User: The target is a DUF2158 domain-containing protein from Nitrospinaceae.

Target sequence: MLCMKVKVGDCLYEPLSRNNGEVTQIINHPNGKLVTVRWRVDDFPPHDTEHFYSKLIKSIKKGELEYSPGPDNQPH

Starting antibody Fv, with heavy chain (HC) and light chain (LC) each numbered sequentially: VH: QVQLQESGGGLVQPRGSLKLSCAASGFTFSDYVMNWVRQAPGKGLEWVARIKYKKYNYATYYADSVRDRFTISRDDSQSMLYLQMNNLKTEDTGIYYCVRGMGEDKKQYWGQGTTLTVSS VL: DIQLTQSPSSLAVSAGEKVTMNCKSSQNILGEHDGKNYLAWYRQKPGQSPKLLIYWASTRASGVPDRFTGSGSGTDFTLTISSVQAEDLAVYYCKQMFSGSTFGGGTKLEIK

In silico complex, binder last:
């Protein structure tokens, strides 16, 4: 089982809404890492959401979000 | 200043073809989602097609009414948006607007429109 | 595609009156991970291109007077004009952007 590691610059996609997101920040917090995602909805301004890292990983494992490495984070 | 200028409209017979153009200026065209929206005479608005930009592999989306007949495309080097329309029907008659999606500036821009008439 | 049903199809009011118009979506357009309603409102004055009034169901676009208020969530949305002015004579459209894009059929507002 591959251990998933989300990094700044990685991409998210929400299939239900066809919404594209990018991880713009990850910071340490006493209750766990916080991940900022910037969403780009067609014809709406970009907007940010914050997620606990563990909750974001759960959403990806459930298939509610699709994850792909960003251009600078691709495996060699 | 953001400007969108549609052109290429005209009179066409049913089953004919026509290509619309939209010249964009005043913003970084390659960073924006672009759309075509149409309006038949005396009728409401109908979204026609959307094209994303390079980051999203230029993904395209079409209304069911035009799927397989219309092709949206863009030329980022010339800041041009296009709509190739084939197998035209009388119900395709209307004003076609070029529309820039919103970005960080939180503004949406529409062109003045170009008129297509499909008539025998 | 998601269907949007607007009501009423037309109405006429006197200047200064309050106007309410509705938009109903055939499916929920509330985003699961961002809590945003993927609905916008547009105004099209006679002979003009449409203009964005409201996005995310309730956020006014730049330069839009505060007499315009968008509300609702999920499937039921409302545009309210608190004190109609003569310049508000137009057709008003809702638009969803949750999956593709769809416009409603429009509500025509006339000023007596």
């Amino acid at each position: 089982m591959l251990c998933m590691k989300v990094k700044v610059g990685d991409c998210l996609y929400e299939p239900l809404s066809r919404n594209n997101g990018e991880v713009t920040q990850i910071i340490n917090h006493p209750n766990g890492k916080l991940v900022t995602v910037r969403w780009r909805v067609d014809d709406f301004p970009p907007h940010d959401t914050e997620h606990f890292y563990s909750k974001l990983i759960k959403s990806i494992k459930k298939g509610e979000l699709e994850y792909s490495p960003g251009p600078d984070n691709q495996p060699h | 200043q953001v400007q969108l200028q549609e052109s290429g409209g005209g009179l066409v017979q049913p089953r004919g073809s026509l290509k619309l153009s939209c010249a964009a200026s005043g913003f970084t065209f390659s960073d924006y989602v672009m759309n075509w929206v149409r309006q038949a005479p005396g009728k409401g608005l109908e979204w026609v097609a959307r094209i994303k930009y390079k980051k999203y592999n230029y993904a395209t989306y079409y209304a069911d009414s035009v799927r397989d007949r219309f092709t949206i495309s863009r030329d980022d080097s010339q800041s041009m948006l296009y709509l190739q329309m084939n197998n035209l029907k009388t119900e395709d008659t209307g004003i076609y607007y070029c529309v820039r999606g919103m970005g960080e500036d939180k503004k949406q821009y529409w062109g003045q429109g170009t008129t297509l008439t499909v008539s025998s | 595609d998601i269907q949007l049903t607007q009501s009423p199809s037309s109405l006429a009011v006197s200047a200064g009156e309050k106007v309410t118009m509705n938009c109903k979506s055939s499916q929920n357009i509330l985003g699961e991970h961002d809590g945003k309603n993927y609905l916008a409102w547009y105004r099209q004055k006679p002979g003009q291109s449409p203009k964005l009034l409201i996005y995310w169901a309730s956020t006014r676009a730049s330069g839009v007077p505060d007499r315009f208020t968008g509300s609702g969530s999920g499937t039921d949305f409302t545009l309210t004009i608190s004190s109609v002015q003569a310049e508000d004579l137009a057709v008003y459209y809702c638009k969803q952007m949750f999956s593709g894009s769809t416009f409603g059929g429009g509500t025509k507002l006339e000023i007596k």

Reply: All structures and binding effects discussed here are computed, and none come from measurements.

User: The first candidate is LC F98L, in CDR-L3. Is binding to the target diminished?

Reply: No, predicted binding is undiminished. LC Phe98 rests against the target's loop residues Leu16 and Ser17, which the smaller leucine only grazes. LC Trp56 also trades target Pro45 for Val41. The aromatic contact seems to contribute little, and the starting design remains the baseline.

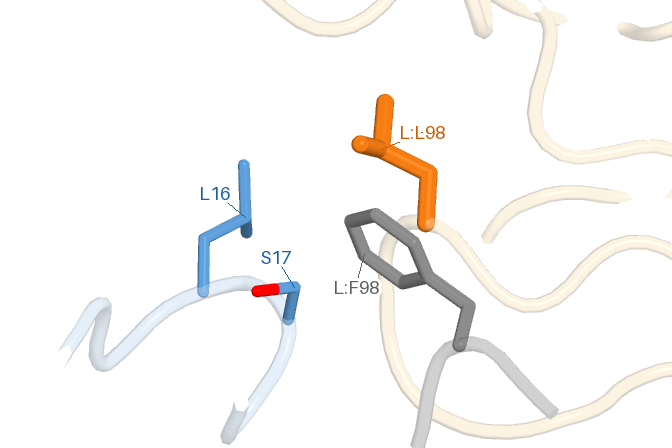
LC F98L beside target Leu16 and Ser17, with the old side chain gray, the new one orange and target residues blue. Each close-up shows one of several predicted models, with close polar atoms joined by dashes; the discussion ignores those that don't recur across predictions.

User: Tag LC F98P with one of: better, worse, tie.

Reply: A predicted tie, so the baseline stays. Proline lies against target Ser17 and Arg18 in place of Leu16 and Ser17, while LC Tyr38 switches its hydrogen bond from target Asn19 to His47. With both leucine and proline tolerated, this position appears undemanding.

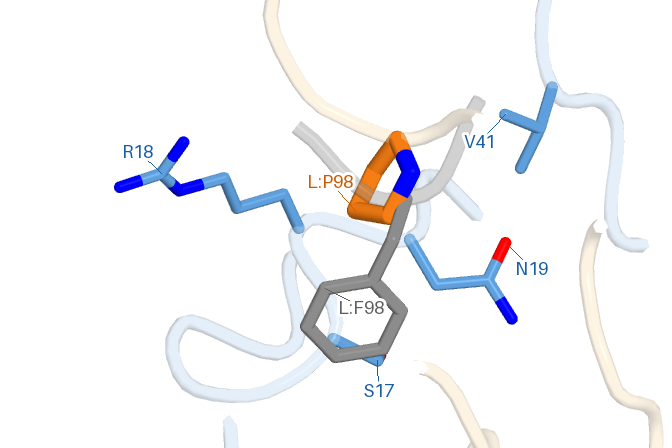
LC F98P with target Ser17, Arg18, Asn19 and Val41, the old binder overlaid on the new pose.

User: Would LC M97A, next door, bind less well than the baseline?

Reply: No, it is predicted to bind better. LC Met97 touches Asp42, Asp43 and Phe44 in an acidic target loop, and alanine keeps Asp43 and Phe44. LC Ser101 gains a hydrogen bond to target Asp43, and HC Tyr56 meets target Arg40. A smaller side chain may let the loop settle more comfortably. This becomes the baseline.

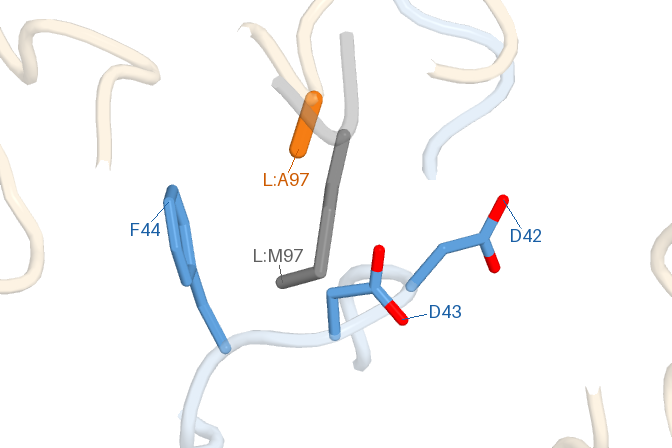
LC M97A with target Asp42, Asp43 and Phe44.

User: Is the combination of HC G101Y, LC W56V and LC A97K deleterious to binding?

Reply: Yes, it is predicted to be deleterious, and it is not kept. In the baseline, HC Gly101 has no stable target contact, LC Trp56 lies against target Val41, Phe44 and His47, and LC Ala97 meets Asp43 and Phe44. The candidate has no reliable modelled placement, so its contacts cannot be read, and this result singles out none of the edits.

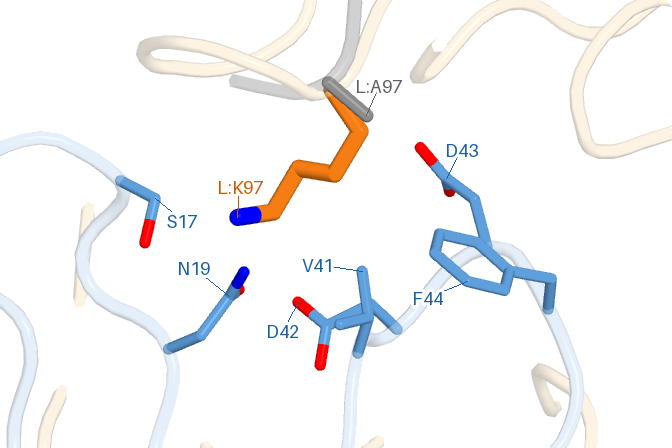
LC A97K with target Ser17, Asn19, Val41, Asp42, Asp43 and Phe44.

User: Does LC Y38S, in CDR-L1, diminish binding?

Reply: No, it is undiminished in the prediction. LC Tyr38 hydrogen-bonds to target Asn19 and touches Val41 and Phe44, whereas serine retains only Phe44. Neighbors may compensate: LC Asp34 moves its hydrogen bond from target His47 to Asn19, and LC His33 gains contact with target Trp39 and Glu64. The baseline keeps tyrosine.

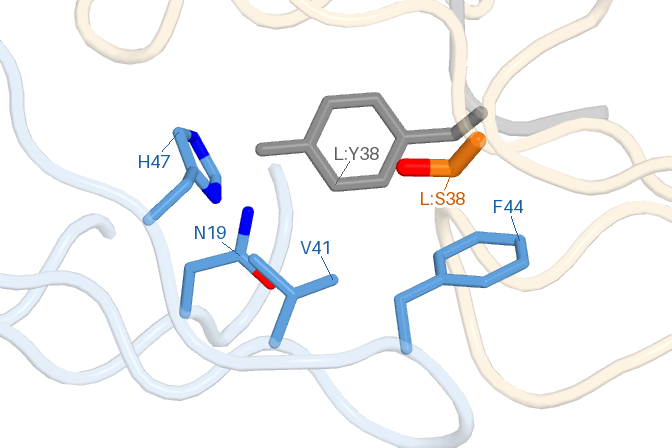
LC Y38S with target Asn19, Val41, Phe44 and His47.

User: Is the framework edit LC Y55W better, worse or a tie?

Reply: A tie, as modelled. Both aromatic side chains sit against target Phe44 and Pro45, so the larger ring finds no new partner. Elsewhere, target Asp42 exchanges its salt bridge with HC Lys52 for hydrogen bonds with HC Asn35 and the HC Met102 backbone. The baseline is unchanged.

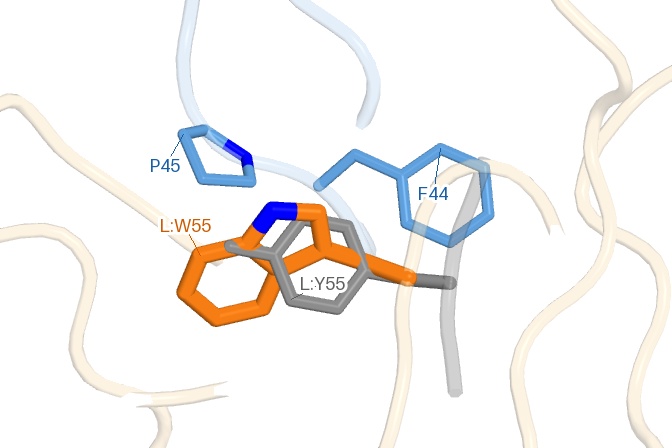
LC Y55W with target Phe44 and Pro45.

User: Would HC M102Y, in CDR-H3, bind less well than the baseline?

Reply: Yes, it is expected to bind less well. Tyrosine touches the same target residues as methionine: Asp43, Phe44 and Pro45. However, the salt bridges from HC Arg50 to target Asp43 and from HC Lys52 to Asp42 disappear, although LC Ser101 gains a hydrogen bond to Asp42. The rigid ring may displace a loop that flexible methionine accommodates. Methionine stays.

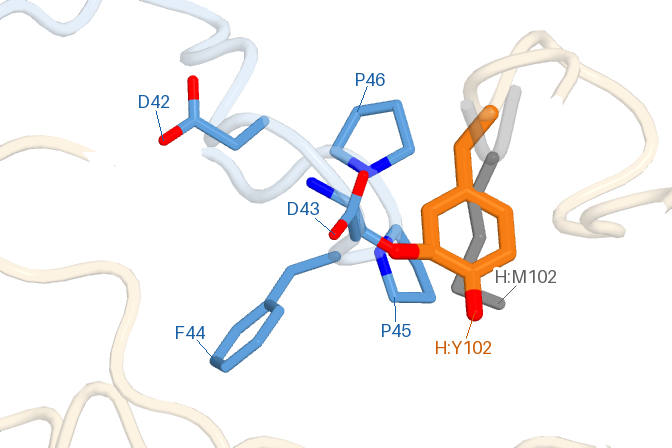
HC M102Y with target Asp42 through Pro46, the old binder overlaid on the new pose.

User: Is the neighboring edit HC G103S deleterious?

Reply: No, it is predicted to be neutral. Glycine only brushes target Pro45 and Pro46, and serine adds an equally faint contact with Arg40. HC Lys52 loses its hydrogen bond to target Asn20, and HC Lys55 nears the like-charged target Arg40, without evident net cost. The position seems peripheral, and the baseline stands.

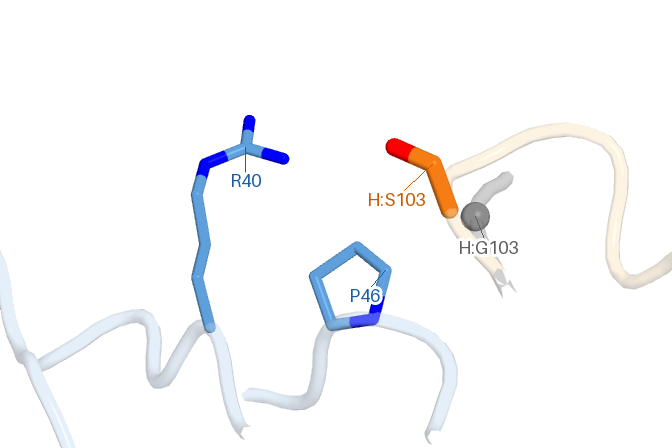
HC G103S with target Arg40 and Pro46.

User: Is binding diminished in the HC K52H candidate, in CDR-H2?

Reply: Yes, predicted binding is diminished. HC Lys52 hydrogen-bonds to target Asn20 and the backbone of Arg18, and forms a salt bridge with Asp42. Histidine, shorter and mostly uncharged, merely leans on Asn20. HC Arg50 also loses its salt bridge to target Asp43. This site probably needs reach and positive charge, and the edit is dropped.

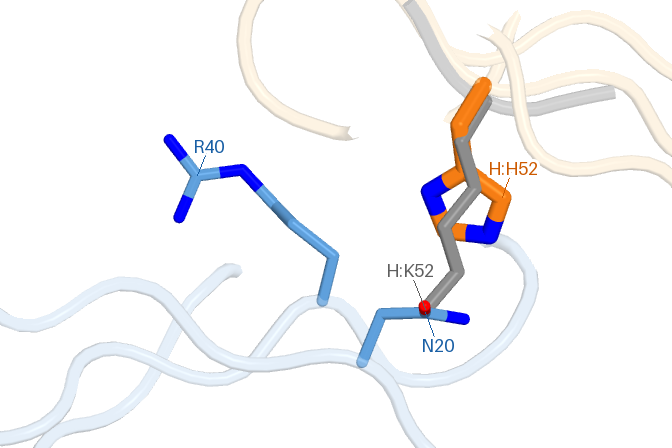
HC K52H with target Asn20 and Arg40, the old binder overlaid on the new pose.

User: How would you tag HC Q108S, in CDR-H3: better, worse or tie?

Reply: The prediction is a tie. Glutamine scarcely reaches target Asp43, and serine makes no lasting contact, so there seems little to lose. HC Tyr56 also leaves target Arg40 with no apparent penalty. The baseline stays.

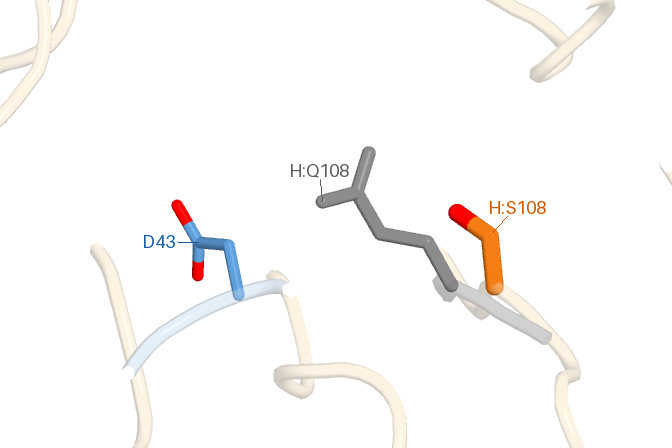
HC Q108S with target Asp43.

User: Would HC G101V, HC Q108R and LC Y55F together bind less well than the baseline?

Reply: Yes, far less well by prediction, and none is carried forward. In the baseline, HC Gly101 has no persistent contact, HC Gln108 grazes target Asp43, and LC Tyr55 lies against Phe44 and Pro45. The candidate yields no dependable binding arrangement, so contacts cannot explain the loss or assign it to one edit.

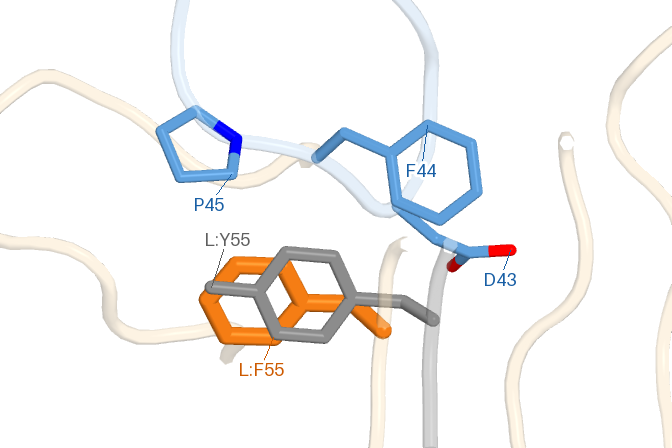
LC Y55F with target Asp43, Phe44 and Pro45.

User: Is HC G101F, on its own, deleterious?

Reply: No, it is predicted to be advantageous, and it becomes the baseline. Where glycine has no steady partner, phenylalanine presses against target Asp43. HC Met102 replaces its packing against Asp43 with a backbone-to-backbone hydrogen bond. The ring may fill spare room and steady CDR-H3 against the loop. The tyrosine and valine tried here come with other edits, so their individual effects remain unknown.

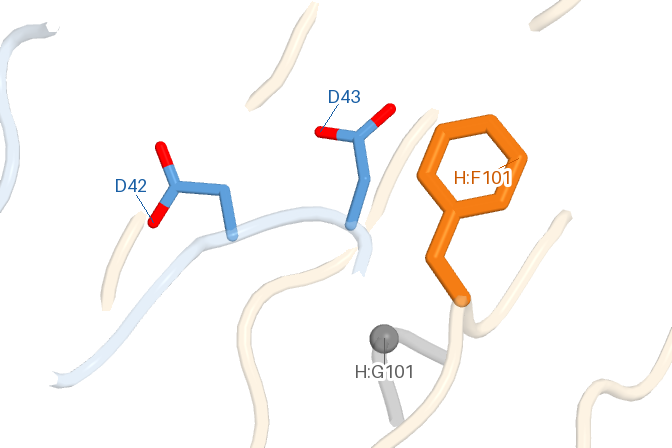
HC G101F with target Asp42 and Asp43.

User: Does HC K52R diminish binding?

Reply: No, predicted binding is enhanced. Arginine preserves the lysine's salt bridge to target Asp42 and hydrogen bond to the Arg18 backbone, and adds packing against Arg18. Its broad, charged end plausibly spans the two sites better, which fits the poorer result with histidine. This is the new baseline.

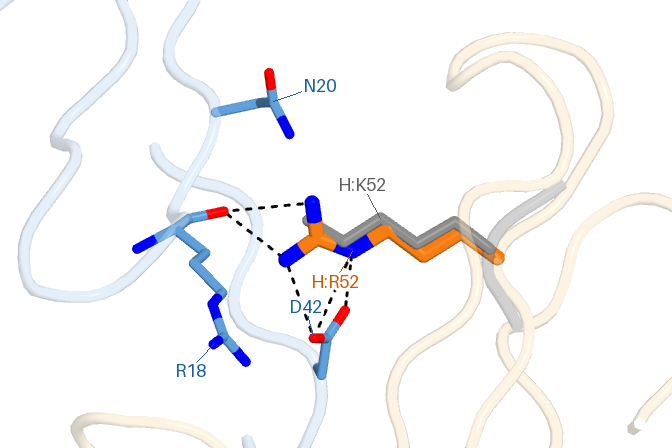
HC K52R with target Arg18, Asn20 and Asp42.

User: Tag the candidate combining LC L30I, LC E32R and LC G100L: better, worse or tie.

Reply: Better, as predicted, and all three edits enter the baseline. In CDR-L1, LC Glu32 sits near the like-charged target Glu64, and arginine turns that likely repulsion into a salt bridge. LC His33 gains a hydrogen bond to target Glu14. In CDR-L3, LC Leu100 rests against target Arg18, which glycine only skims. LC position 30 has no stable contact either way. The charge reversal and added packing are both plausible contributors, but neither is tested alone.

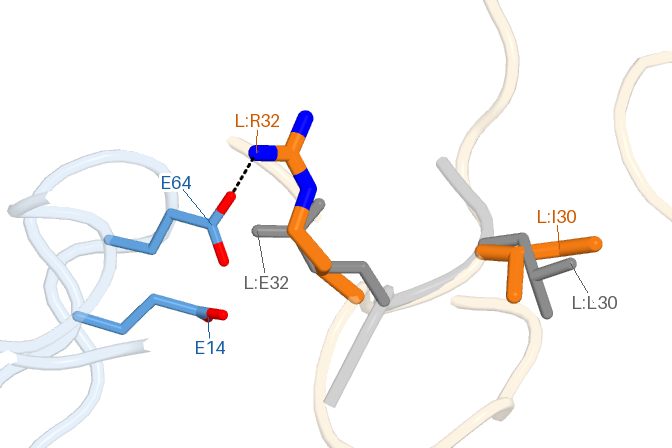
LC E32R and LC L30I with target Glu14 and Glu64.

User: Would LC A97K, as a single edit, bind less well than the baseline?

Reply: Yes, it is predicted to bind far less well. Lysine gains a salt bridge to target Asp42 and touches Val41 and Asp43, but loses alanine's contact with Phe44. LC Lys95 also stops packing against target Asp43. Since alanine outperforms methionine too, long side chains probably crowd this spot, and burying another positive charge may add to the cost. Alanine stays.

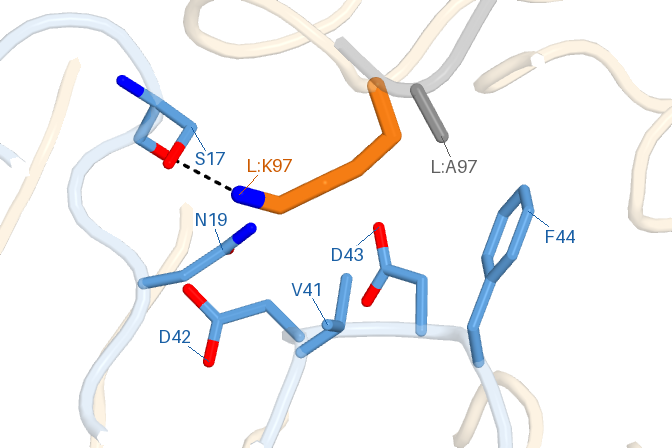
LC A97K with target Ser17, Asn19, Val41, Asp42, Asp43 and Phe44.

User: Is LC K95N, also in CDR-L3, deleterious?

Reply: No, its computed effect is neutral. Lysine lies against target Asp43 and forms a salt bridge with it, while asparagine hardly reaches it. LC Ser101 also loses its hydrogen bond to Asp43. The contacts do not explain the tie, though HC Arg50 may supply enough countercharge. The baseline keeps lysine.

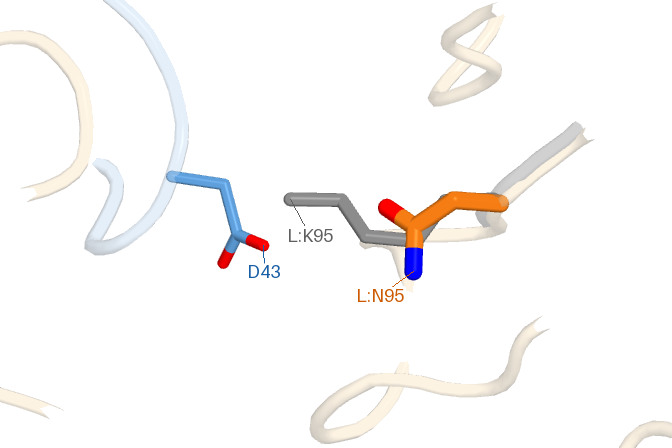
LC K95N with target Asp43.

User: Is binding diminished with HC R50I, HC Y56F and LC R32N together?

Reply: Yes, the prediction is diminished binding, so the baseline holds. In CDR-H2, HC Ile50 still touches target Asp42 but lacks arginine's salt bridges to Asp42 and Asp43. HC Phe56 keeps the tyrosine's contact with target Asn20 and adds Arg40. LC Asn32 gives up the salt bridge to target Glu64 and only brushes Glu14 and Leu16. Lost charge pairing is a likely cause, though the edits cannot be separated.

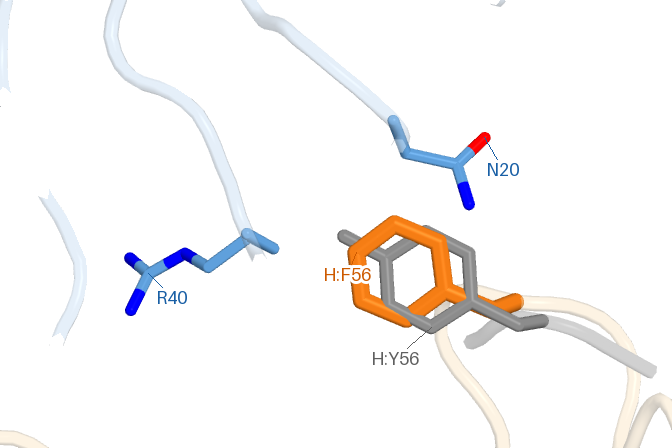
HC Y56F with target Asn20 and Arg40.

User: Which design is best overall?

Reply: The one carrying HC K52R and G101F with LC L30I, E32R, M97A and G100L. It is predicted to bind far better than the starting design, with a confidently modelled interface.

Final sequence: VH: QVQLQESGGGLVQPRGSLKLSCAASGFTFSDYVMNWVRQAPGKGLEWVARIRYKKYNYATYYADSVRDRFTISRDDSQSMLYLQMNNLKTEDTGIYYCVRFMGEDKKQYWGQGTTLTVSS VL: DIQLTQSPSSLAVSAGEKVTMNCKSSQNIIGRHDGKNYLAWYRQKPGQSPKLLIYWASTRASGVPDRFTGSGSGTDFTLTISSVQAEDLAVYYCKQAFSLSTFGGGTKLEIK

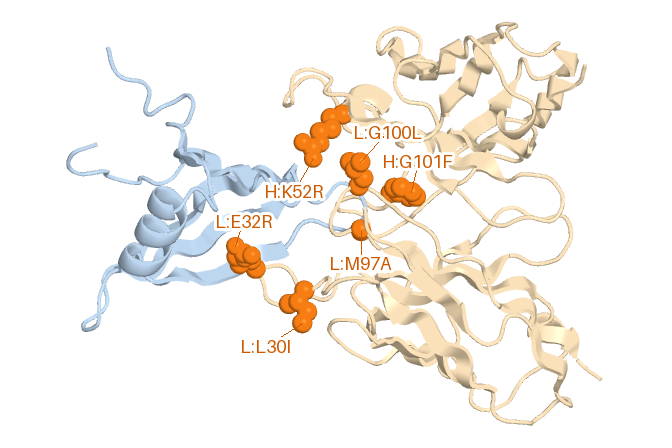
The final complex, with the target pale blue, the binder pale orange and side chains that differ from the start as orange spheres.

User: What does this target want from a binder?

Reply: The predictions favor a close fit around the target's loop from Asp42 to Pro45. Its aspartates pair with arginines at HC 50 and HC 52, the latter also reaching the target's Arg18 backbone. Phenylalanine at HC 101, flexible methionine at HC 102 and a small alanine at LC 97 suit the space around Asp43. The aromatic LC Tyr55 and Trp56 cover target Phe44.

Beyond the loop, the predictions favor arginine at LC 32 facing target Glu64 and leucine at LC 100 against Arg18, though only as part of a combined change. LC 38, 55, 95 and 98 and HC 103 and 108 tolerate the single substitutions tried, without gain.

They disfavor long side chains at LC 97, especially lysine, along with tyrosine at HC 102 and histidine at HC 52. Losing the salt bridge between HC Arg50 and target Asp43 repeatedly accompanies weaker predicted binding. Positive charge appears to help only where there is room for it.